Target, the arginine repressor from Bacilli (possibly one domain of it): MKKSERLDLIKKIVLSHDIETQHELLALLKEQGLELTQATISRDMNEIGIVKIPSGSGPYIYGLSQDSGKKITQRPLSIRSSILSISEKNQGLKQHLYLKVVPGNAMVMKRYLYTDFAERIFGVIEDDDSILLLAKTEADADYIRDEVSRWVTNKSS
Starting binder, a 67-residue minibinder: SLLEEMNELFDRFDRALSPDGNPQGRMDQMTDFLELAEAGLLTEEELEAAAAQMRQFAEEREAIAAQ

Computed backbone of the complex, before any changes:
């Protein structure tokens, strides 16, 4: 099924049913022969502009935003937008990067770093809100720092 | 499974979500956790940590909704 056909079906079901949760929407889509992952449905709903709305005396249910279909804004990847700072190059620590992240995001950020830069990374140690990355070479650290710094700069622009 | 638990925690958060309470990308953050888990890119330990964080998010959201 093409993406546009999938989005139209999702919109149709949301308009014709009282849906409190995305899980309920997934179940209705499965009844129609379309199995989606939780991640896929969440992103599709954001793209369509489906949001919680009041349902009178009942729980909030999903419906179309009055502003749905307005401007398309680039949504930052939630993990990349969680980088709060990156260490400057230090004379004695040329292969080390120290990143501060939104608390709780370090583990997922570690995974994205390995996905993007695996060949350049010697190792990564993380706790709840920080990451210490050791690159294989100074050049690898410079490359990673440059790329990750663009993520922070773009976020703040 | 841990993936099933994570989906249930997402559902708990979602059920407590209101039009006025879009807490600064927590939904997006949990969506990223689920995407990595669905792709098989998280270890068992990482899945446990993600589930624990999602549980905290759901509890916080439920407390807000109870007010």
């Amino acid at each position: 099924m093409k993406k546009s056909e999938r989005l139209d079906l999702i919109k149709k079901i949301v308009l014709s049913h009282d849906i409190e949760t995305q899980h309920e929407l997934l179940a209705l889509l499965k009844e129609q022969g379309l199995e989606l992952t939780q991640a896929t449905i969440s992103r599709d709903m954001n793209e369509i502009g489906i949001v919680k709305i009041p349902s009178g005396s009942g729980p909030y249910i999903y419906g179309l935003s009055q502003d749905s279909g307005k401007k398309i804004t680039q949504r930052p990847l939630s993990i990349r937008s969680s980088i709060l700072s990156i260490s400057e190059k230090n004379q004695g620590l040329k292969q080390h990067l120290y990143l501060k992240v939104v608390p709780g995001n370090a583990m997922v950020m570690k995974r994205y770093l390995y996905t993007d830069f695996a060949e350049r990374i010697f190792g990564v140690i993380e706790d709840d809100d920080s990451i210490l990355l050791l690159a294989k070479t100074e050049a690898d650290a410079d490359y990673i720092r440059d790329e990750v710094s663009r993520w922070v700069t773009n976020k703040s622009s | 499974s841990l993936l099933e638990e994570m989906n249930e925690l997402f559902d708990r958060f979602d059920r407590a979500l209101s039009p006025d309470g879009n807490p600064q990308g927590r939904m997006d953050q949990m969506t990223d956790f689920l995407e990595l888990a669905e792709a098989g890119l998280l270890t068992e330990e990482e899945l446990e940590a993600a589930a624990a964080q999602m549980r905290q998010f759901a509890e916080e959201r439920e407390a807000i909704a109870a007010q």

The binder's helices 1 and 2, with the loop between them, supply most of its contacts, and helix 3 adds a few. On the target, the site combines polar and charged residues (Glu20, Thr21, Gln22, Gln38, Arg43, Lys52, Lys110, Arg111) with hydrophobic ones (Ala39, Tyr60, Tyr62, Met107, Val108, Tyr112). Every structure and every outcome below is a model's computed view of the interface; none is a laboratory measurement. Each mutant is compared with the parent, the best design so far.

The first mutant is F10N + D28F + E35Q. In the parent, binder Phe10 (helix 1) packs against target Gln22 and Gln38, the backbone of Asp28 (helix 2) hydrogen-bonds to Ser78, and Glu35 (helix 2) forms a salt bridge with Arg43. The mutant is expected to be a far weaker binder, and the parent stays. The model no longer places it reliably, so no new contacts can be read. One likely factor is that neutral Gln35 cannot pair with Arg43 as Glu does.

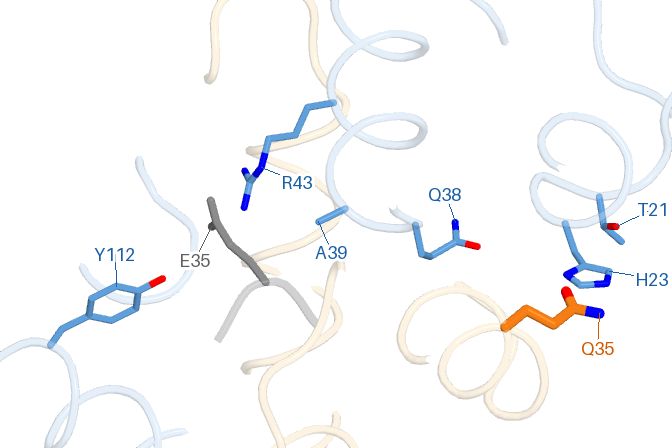
E35Q modelled on the parent's pose, old side chain gray and new one orange, with target residues including Arg43 and Ala39 in blue. Only one of the repeated predictions is pictured each time, with dashes for its possible hydrogen bonds; the discussion ignores those that don't recur across predictions.

The mutant P19A + E46R changes the loop and helix 3. Binder Pro19 packs on target Lys52, Ile53 and Tyr60; Glu46 packs on Met107 and forms salt bridges with Lys110 and Arg111. This too is expected to be a far weaker binder than the unchanged parent, with no dependable placement. E46R probably contributes by setting a positive charge beside two others.

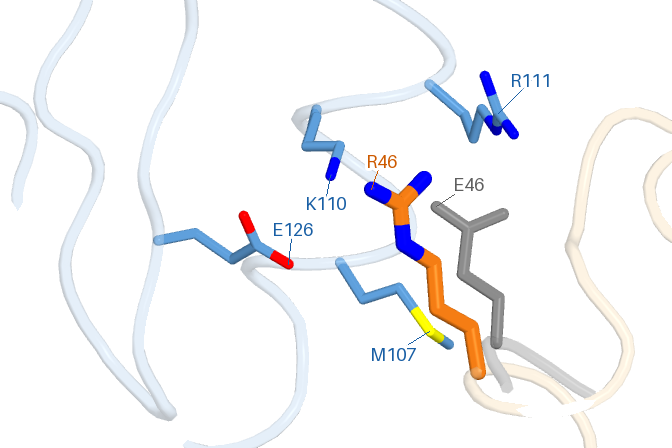
E46R modelled on the parent's pose, near target Met107, Lys110 and Arg111.

In D11N + D28N + E46P, the first mutation affects Asp11 (helix 1), which hydrogen-bonds to target Thr21 and packs on Thr21 and His23. Asp28 offers its backbone hydrogen bond to Ser78, and Glu46 has the contacts just described. The parent is kept, because the mutant is expected to be a much weaker binder and its pose is unreliable. Proline fits poorly inside a helix, so E46P may disturb helix 3 as well as remove a charge.

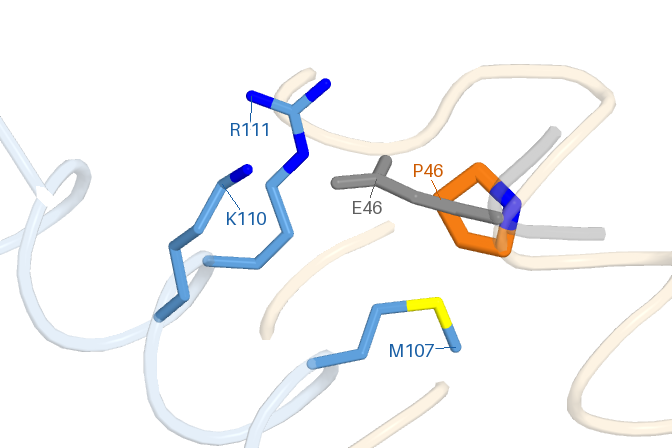
E46P modelled on the parent's pose, with target Met107, Lys110 and Arg111.

F10N + D11N + R15I falls entirely in helix 1. Phe10 packs on target Gln22 and Gln38, Asp11 contacts Thr21 and His23, and Arg15 packs on Glu20 and Thr21 while forming a salt bridge with Glu20. Again the prediction is a far weaker binder without a trustworthy pose, and the parent remains. Uncharged Ile15 cannot pair with Glu20, a plausible part of the loss.

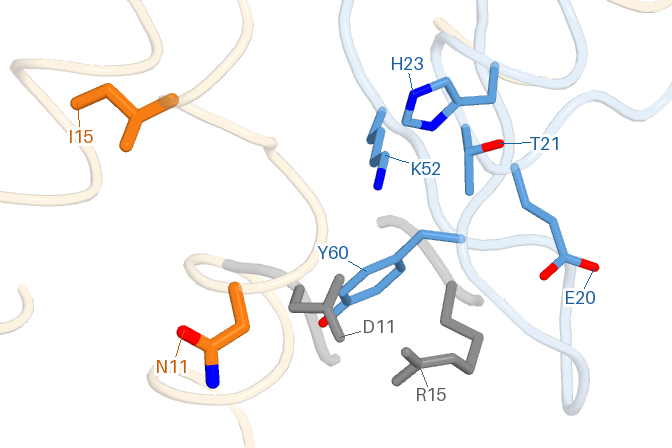
D11N and R15I, with target Glu20, Thr21 and His23 among the residues drawn.

The mutant L17M + F33L exchanges hydrophobic side chains. Leu17, in the loop, packs on target Lys52 and hydrogen-bonds to it through its backbone; Phe33, in helix 2, packs on Val108. The mutant is expected to be a stronger binder and becomes the new parent. Met17 still packs on Lys52 but without the backbone hydrogen bond, and Leu33 makes no steady contact. Elsewhere, Glu38 gains packing on Ala39 and a hydrogen bond to its backbone, while Asp11 stops packing on Thr21. These contacts do not clearly explain the gain.

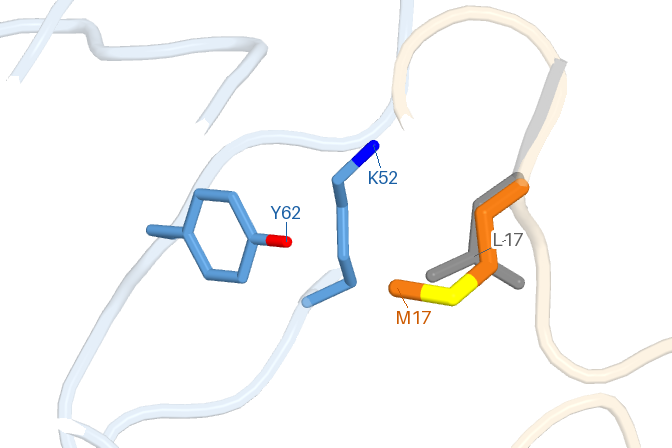
L17M, with the old binder laid onto the new pose, beside target Lys52 and Tyr62.

R15Q + E46M + Q53G follows. In the new parent, Arg15 forms salt bridges with target Glu20 and Glu24 and packs on Thr21, whereas Glu46 and Gln53, both in helix 3, have no steady contact. The mutant is expected to be a far weaker binder, its placement is lost, and the parent stands. Neutral Gln15 cannot replace Arg15's charge pairing, which may account for some of the drop.

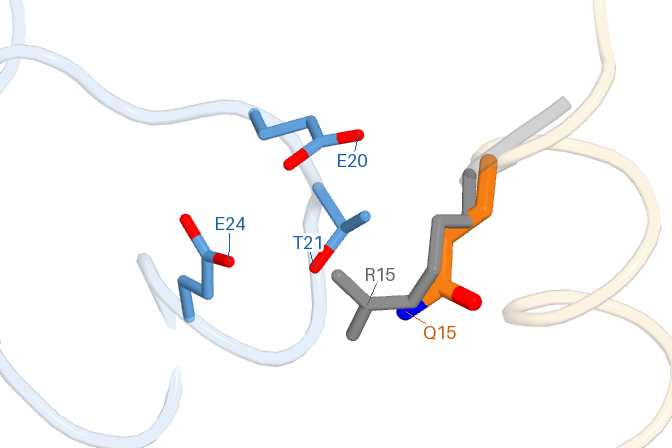
R15Q modelled on the parent's pose, with target Glu20, Thr21 and Glu24.

S18F + D32S alters the loop and helix 2. Ser18 packs on target Tyr60; Asp32 forms a salt bridge with Lys110, though it also lies near like-charged Glu126. Much weaker binding is predicted, with no clear pose, so the parent is retained. Ser32 lacks the charge that pairs with Lys110, but bulky Phe18 could be equally responsible.

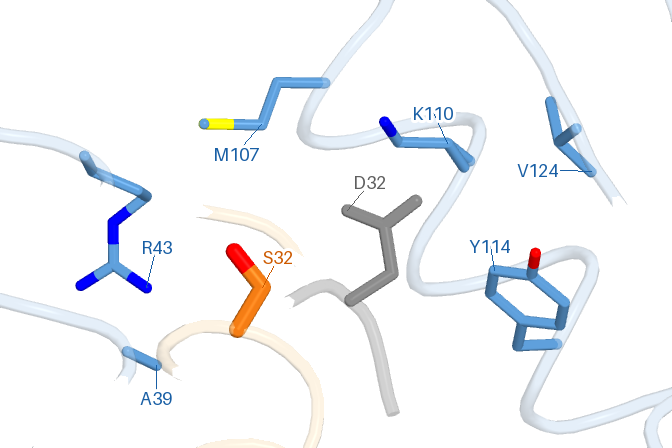
D32S modelled on the parent's pose, with target Arg43, Lys110 and Tyr114 among the residues drawn.

The mutant F10L + P19F + T31Q + L36N spans more of the interface. Phe10 packs on target Gln22 and Gln38, and Pro19 on Tyr60. In helix 2, Thr31 packs on Ala39, Ser42 and Arg43 and hydrogen-bonds to Ser42, while Leu36 packs on Arg111 and Tyr114. It is expected to be a far weaker binder and leaves the parent in place. With no reliable pose, the cause stays open; polar Asn36 replacing a hydrophobic side chain is one candidate.

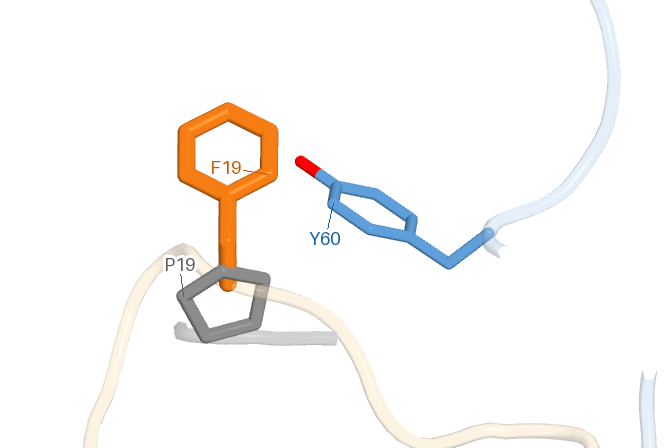
P19F modelled on the parent's pose, beside target Tyr60.

M17Q + L41H touches both loops. Met17 packs on target Lys52, and Leu41 has only slight contact with Arg111 and Thr115. The mutant is expected to bind about as well as the parent, which is kept. Gln17 now packs on Pro59 and hydrogen-bonds to the backbone of Tyr60; His41 makes only slight contact with Arg111. Arg26, Gln29 and Asp32 gain contacts with Pro103, Gly104 and Val108 respectively, but Arg15 loses its salt bridge with Glu20, and Ser18 and Pro19 lose their packing on Tyr60. Gains and losses may roughly cancel.

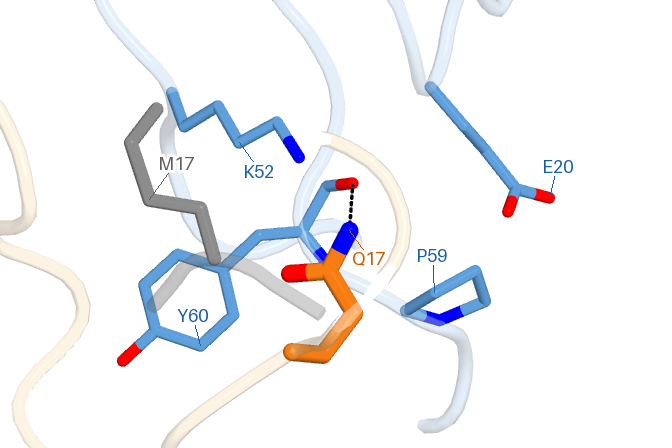
M17Q, with the old binder laid onto the new pose, near target Lys52, Pro59 and Tyr60.

In E4D + N7L + S18P + E48Q, Asn7 (helix 1) has only slight contact with target Gln38 and Ser18 packs on Tyr60, while Glu4 (helix 1) and Glu48 (helix 3) have no steady contact. The mutant is expected to be a stronger binder and replaces the parent. Leu7 now packs on Gln38, perhaps helped by its larger hydrophobic surface, though the four mutations are not separated. Pro18, Asp4 and Gln48 make no steady contact. Gln29 gains packing on Gly104 and a hydrogen bond to the backbone of Pro103; Glu38 loses its hydrogen bond to Thr37 and its packing on Ala39.

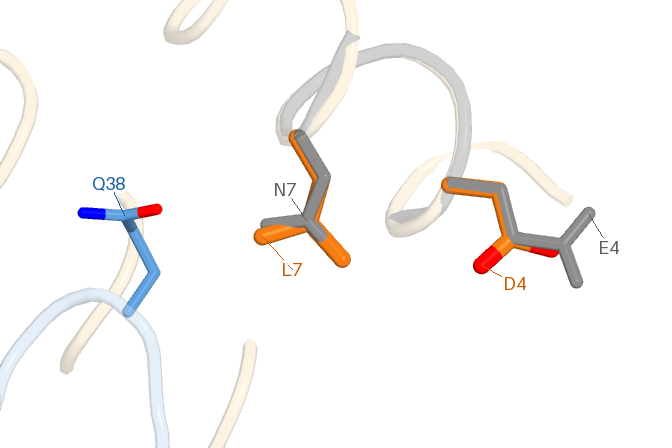
N7L and E4D, with the old binder laid onto the new pose, near target Gln38.

T31I + D32V + E35D + L41Y centers on helix 2. Thr31 packs on target Ala39, Ser42 and Arg43 and hydrogen-bonds to Ser42; Asp32 forms a salt bridge with Arg43 and packs on Val108; Glu35 packs on Ala39 and also pairs with Arg43; Leu41 makes slight contact with Arg111. The mutant is expected to be a far weaker binder, so the parent holds. Ile31 keeps its packing on Ala39 and Ser42 but loses the hydrogen bond, and Asp35 retains both of Glu35's contacts. Val32 and Tyr41 make no steady contact. Val32 cannot pair with Arg43, a probable contributor.

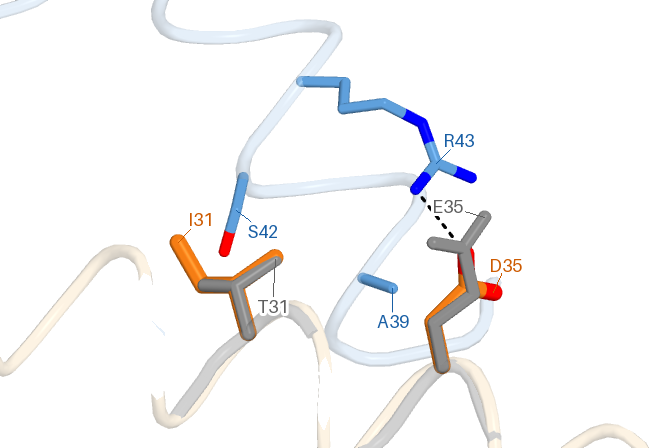
T31I and E35D, with the old binder laid onto the new pose, around target Ala39, Ser42 and Arg43.

For D14Y + E46Q, the old contacts are extensive. Asp14 (helix 1) forms a salt bridge with target Lys52, hydrogen-bonds to Tyr62 and the backbone of Gln22, and packs on Thr21 and Tyr62; its own backbone also hydrogen-bonds to Lys52. Glu46 forms a salt bridge with Arg111. Far weaker binding is expected, no firm pose emerges, and the parent is unchanged. Both mutations remove a negative charge facing a positive one, which may explain much of the loss.

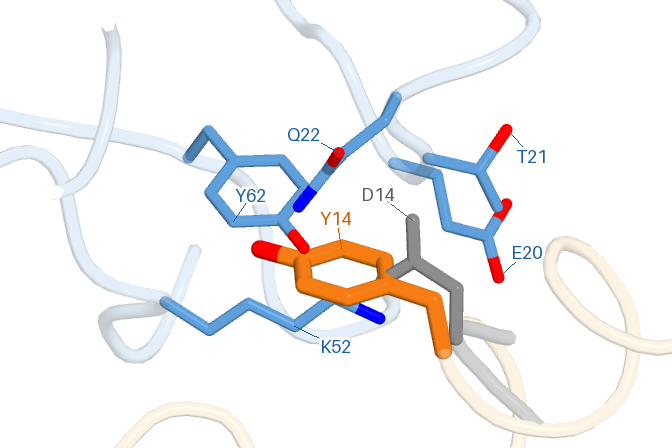
D14Y modelled on the parent's pose, with target Gln22, Lys52 and Tyr62 among the residues drawn.

In P23A + L33F + R61Q, only Leu33 has steady contacts, packing on target Met107 and Val108; Pro23 (helix 2) and Arg61 (helix 3) have none. The mutant is expected to be a stronger binder and is the new parent. Phe33 packs on Val108, while Ala23 and Gln61 still make no steady contact. In the loop, Met17 gains a backbone hydrogen bond to Lys52, Pro18 packs on Tyr60 and Pro19 on Lys52; Gln29 loses its packing on Gly104. The contacts do not show which mutation matters.

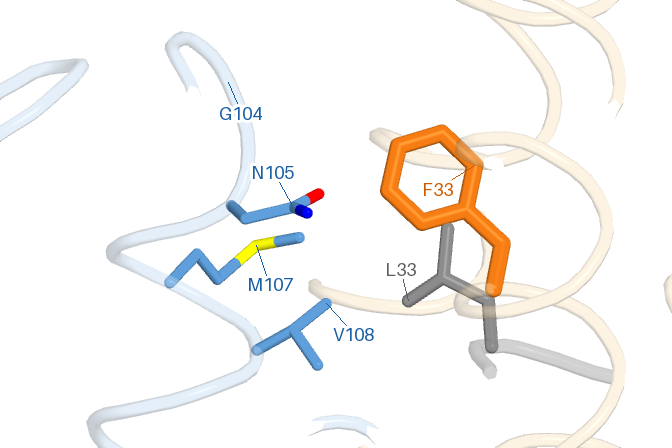
L33F, with target Met107 and Val108 among the residues drawn.

F10E + R15M returns to helix 1, where Phe10 packs on target Gln22 and Gln38, and Arg15 packs on Thr21 and forms salt bridges with Glu20 and Glu24. The mutant is expected to be a much weaker binder with no settled pose, and the parent stays. Met15 has no charge to pair with the two glutamates, a likely part of the cause.

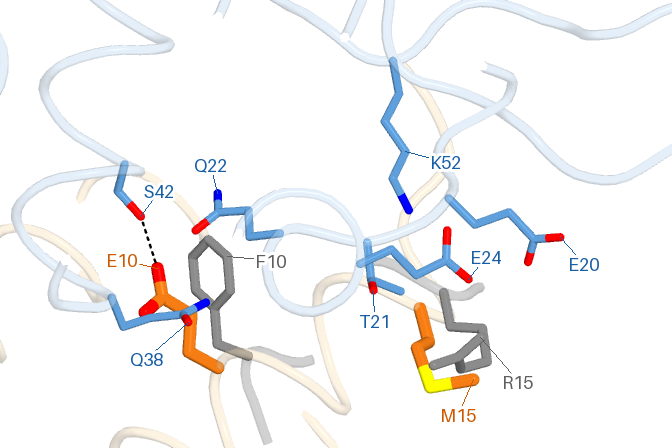
R15M and F10E, with target Glu20, Glu24 and Gln38 among the residues drawn.

The mutant D11N + D14M + D28Q + F33D removes three acids and adds one. Asp11 hydrogen-bonds to target Thr21 and packs on His23, Asp14 keeps its network around Lys52 and Tyr62, Asp28 hydrogen-bonds to Asn46, and Phe33 packs on Val108. It is expected to be a far weaker binder; the model finds no reliable pose and the parent is kept. Met14 cannot form the salt bridge with Lys52, which probably hurts.

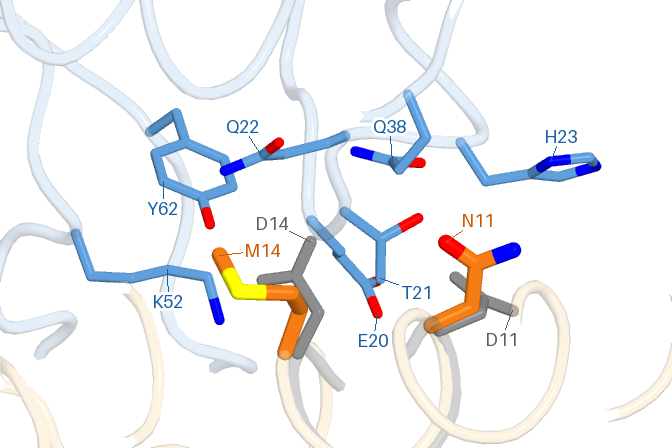
D14M and D11N modelled on the parent's pose, with target Thr21, Lys52 and Tyr62 among the residues drawn.

F10Q + Q29L + E35D replaces Phe10, which packs on target Gln22 and Gln38; Gln29 (helix 2), in slight contact with Pro103, Gly104 and Asn105; and Glu35, which packs on Ala39 and pairs with Arg43. Although a pose survives, the mutant is expected to be a far weaker binder and the parent remains. Gln10 packs on and hydrogen-bonds to Gln38 but leaves Gln22, Leu29 packs on Asn105 and Val108, and Asp35 keeps only Ala39. Asp11 gains packing on Thr21 and Met27 on Gln22, while Leu7 loses Gln38 and Asp28 loses Asn46. Asp32 also loses its salt bridge, so weakened charge pairing with Arg43 may matter.

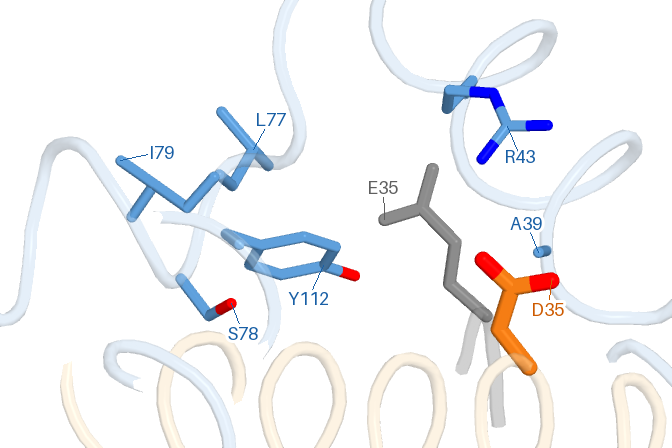
E35D, with target Ala39 and Arg43 among the residues drawn.

In D14F + E35K + L36I + A49V, Asp14 holds target Lys52 and Tyr62, Glu35 pairs with Arg43, Leu36 packs on Val108 and Tyr112, and Ala49 (helix 3) has slight contact with Met107. The parent survives again: the mutant is expected to be a far weaker binder and has no dependable pose. Lys35 would bring a positive charge toward Arg43, and Phe14 removes one that suits Lys52, so unfavorable electrostatics are a reasonable inference.

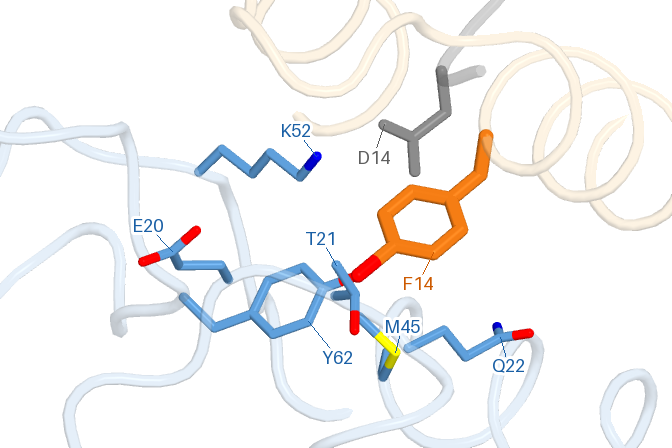
D14F, with target Gln22, Lys52 and Tyr62 among the residues drawn.

M17K + P19R + D32E + F33V starts from Met17, which packs on target Lys52 and hydrogen-bonds to it through its backbone, and Pro19, which packs on Lys52, Pro54 and Tyr60. Asp32 pairs with Arg43 and hydrogen-bonds to Asn105; Phe33 packs on Val108. The mutant is expected to be a far weaker binder, and the parent is not replaced. The pose shifts: Lys17 packs on Tyr60, Arg19 has slight contact with Pro103, Glu32 only slight contact with Arg43, and Val33 nothing steady. Asp11 and Glu38 gain packing on Thr21 and Gln38, but Asp28, Leu36 and Glu46 lose contacts with Asn46, Val108 and Met107. Repulsion between the added positive charges and Lys52 may contribute.

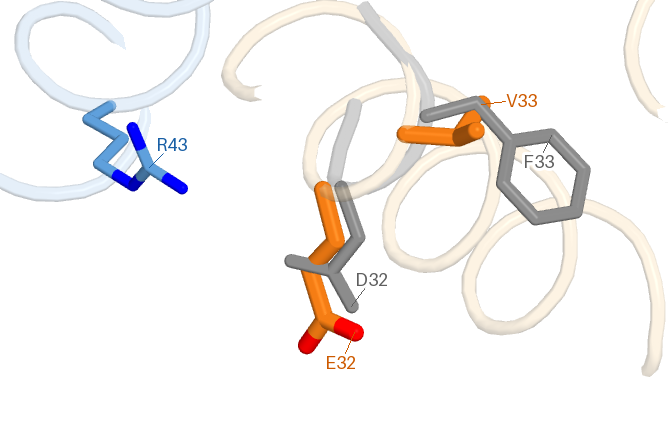
D32E and F33V, with the old binder laid onto the new pose, near target Arg43.

E35L + L36A changes neighbors in helix 2. Glu35 packs on target Ala39 and pairs with Arg43; Leu36 packs on Val108 and Tyr112. The mutant is expected to be a weaker binder, though the drop is not among the large ones, and the parent stays. Leu35 keeps Ala39 but loses the salt bridge, and Ala36 keeps Val108 but loses Tyr112. Asp28 gains packing on Leu77 and Leu41 on Tyr112, while Glu38 loses its hydrogen bond to the backbone of Gln38. The missing charge at position 35 is a plausible reason.

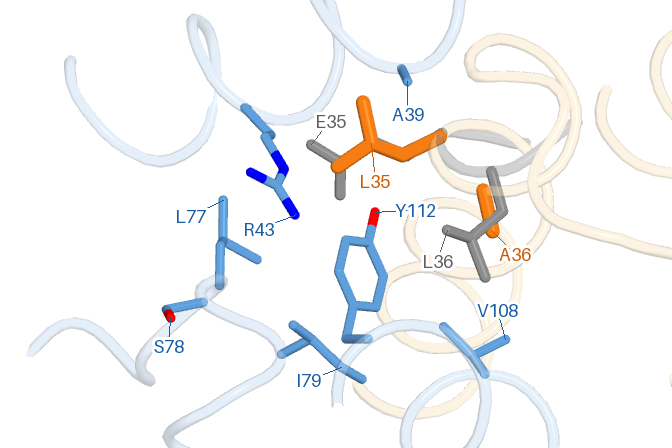
E35L and L36A, with target Ala39, Arg43, Val108 and Tyr112 among the residues drawn.

The overall best is therefore the parent created by P23A + L33F + R61Q. It is expected to be a far stronger binder than the starting design, from which it differs by E4D, N7L, L17M, S18P, P23A, E48Q and R61Q; position 33 is Phe again. Its sequence is: SLLDEMLELFDRFDRAMPPDGNAQGRMDQMTDFLELAEAGLLTEEELQAAAAQMRQFAEEQEAIAAQ

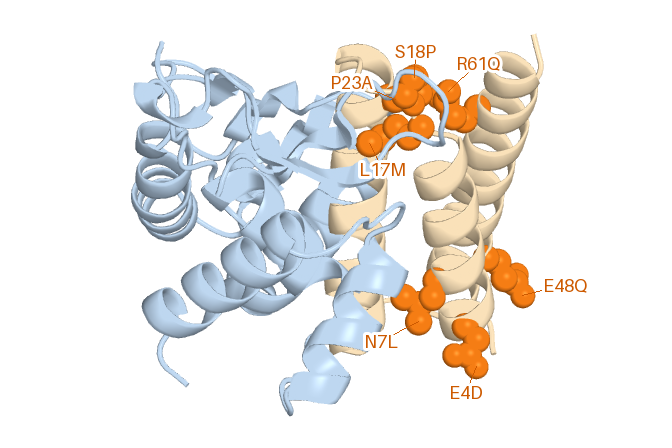
The whole final complex, target pale blue and binder pale orange, with side chains that differ from the start shown as orange spheres.

The predictions favor a binder that matches this target's charges and covers its small hydrophobic patches. In helix 1, they favor Asp14 for Lys52 and Tyr62, Arg15 for Glu20 and Glu24, and Phe10 against Gln22 and Gln38; every mutant altering one of these is expected to bind far more weakly, though always with other mutations present. Asp11 shows the same pattern, and Leu7 appears to add useful packing on Gln38.

In helix 2, acids at positions 32 and 35 suit Arg43. Keeping the acid is not a guarantee, since both E35D mutants and the D32E mutant fall far behind, each in company. Thr31 suits Ser42, and Leu36 suits Val108 and Tyr112. Position 33 accepts Phe or Leu in improved designs, whereas Asp and Val appear only in much weaker ones.

The loop is more tolerant at position 17, where Leu, Met and Gln all appear in well-ranked designs, but Lys near Lys52 looks risky. Pro18 is compatible with the best design, and Pro19 is best kept. In helix 3, Glu46 suits Arg111, and all its replacements accompany large predicted losses, even one made when it had no steady contact. The main things to avoid are positive charge facing Arg43, Lys52 or Arg111, loss of the acids that pair with them, and proline within helix 3. Because nearly every mutant combines several mutations, these are preferences to test one at a time, not settled rules.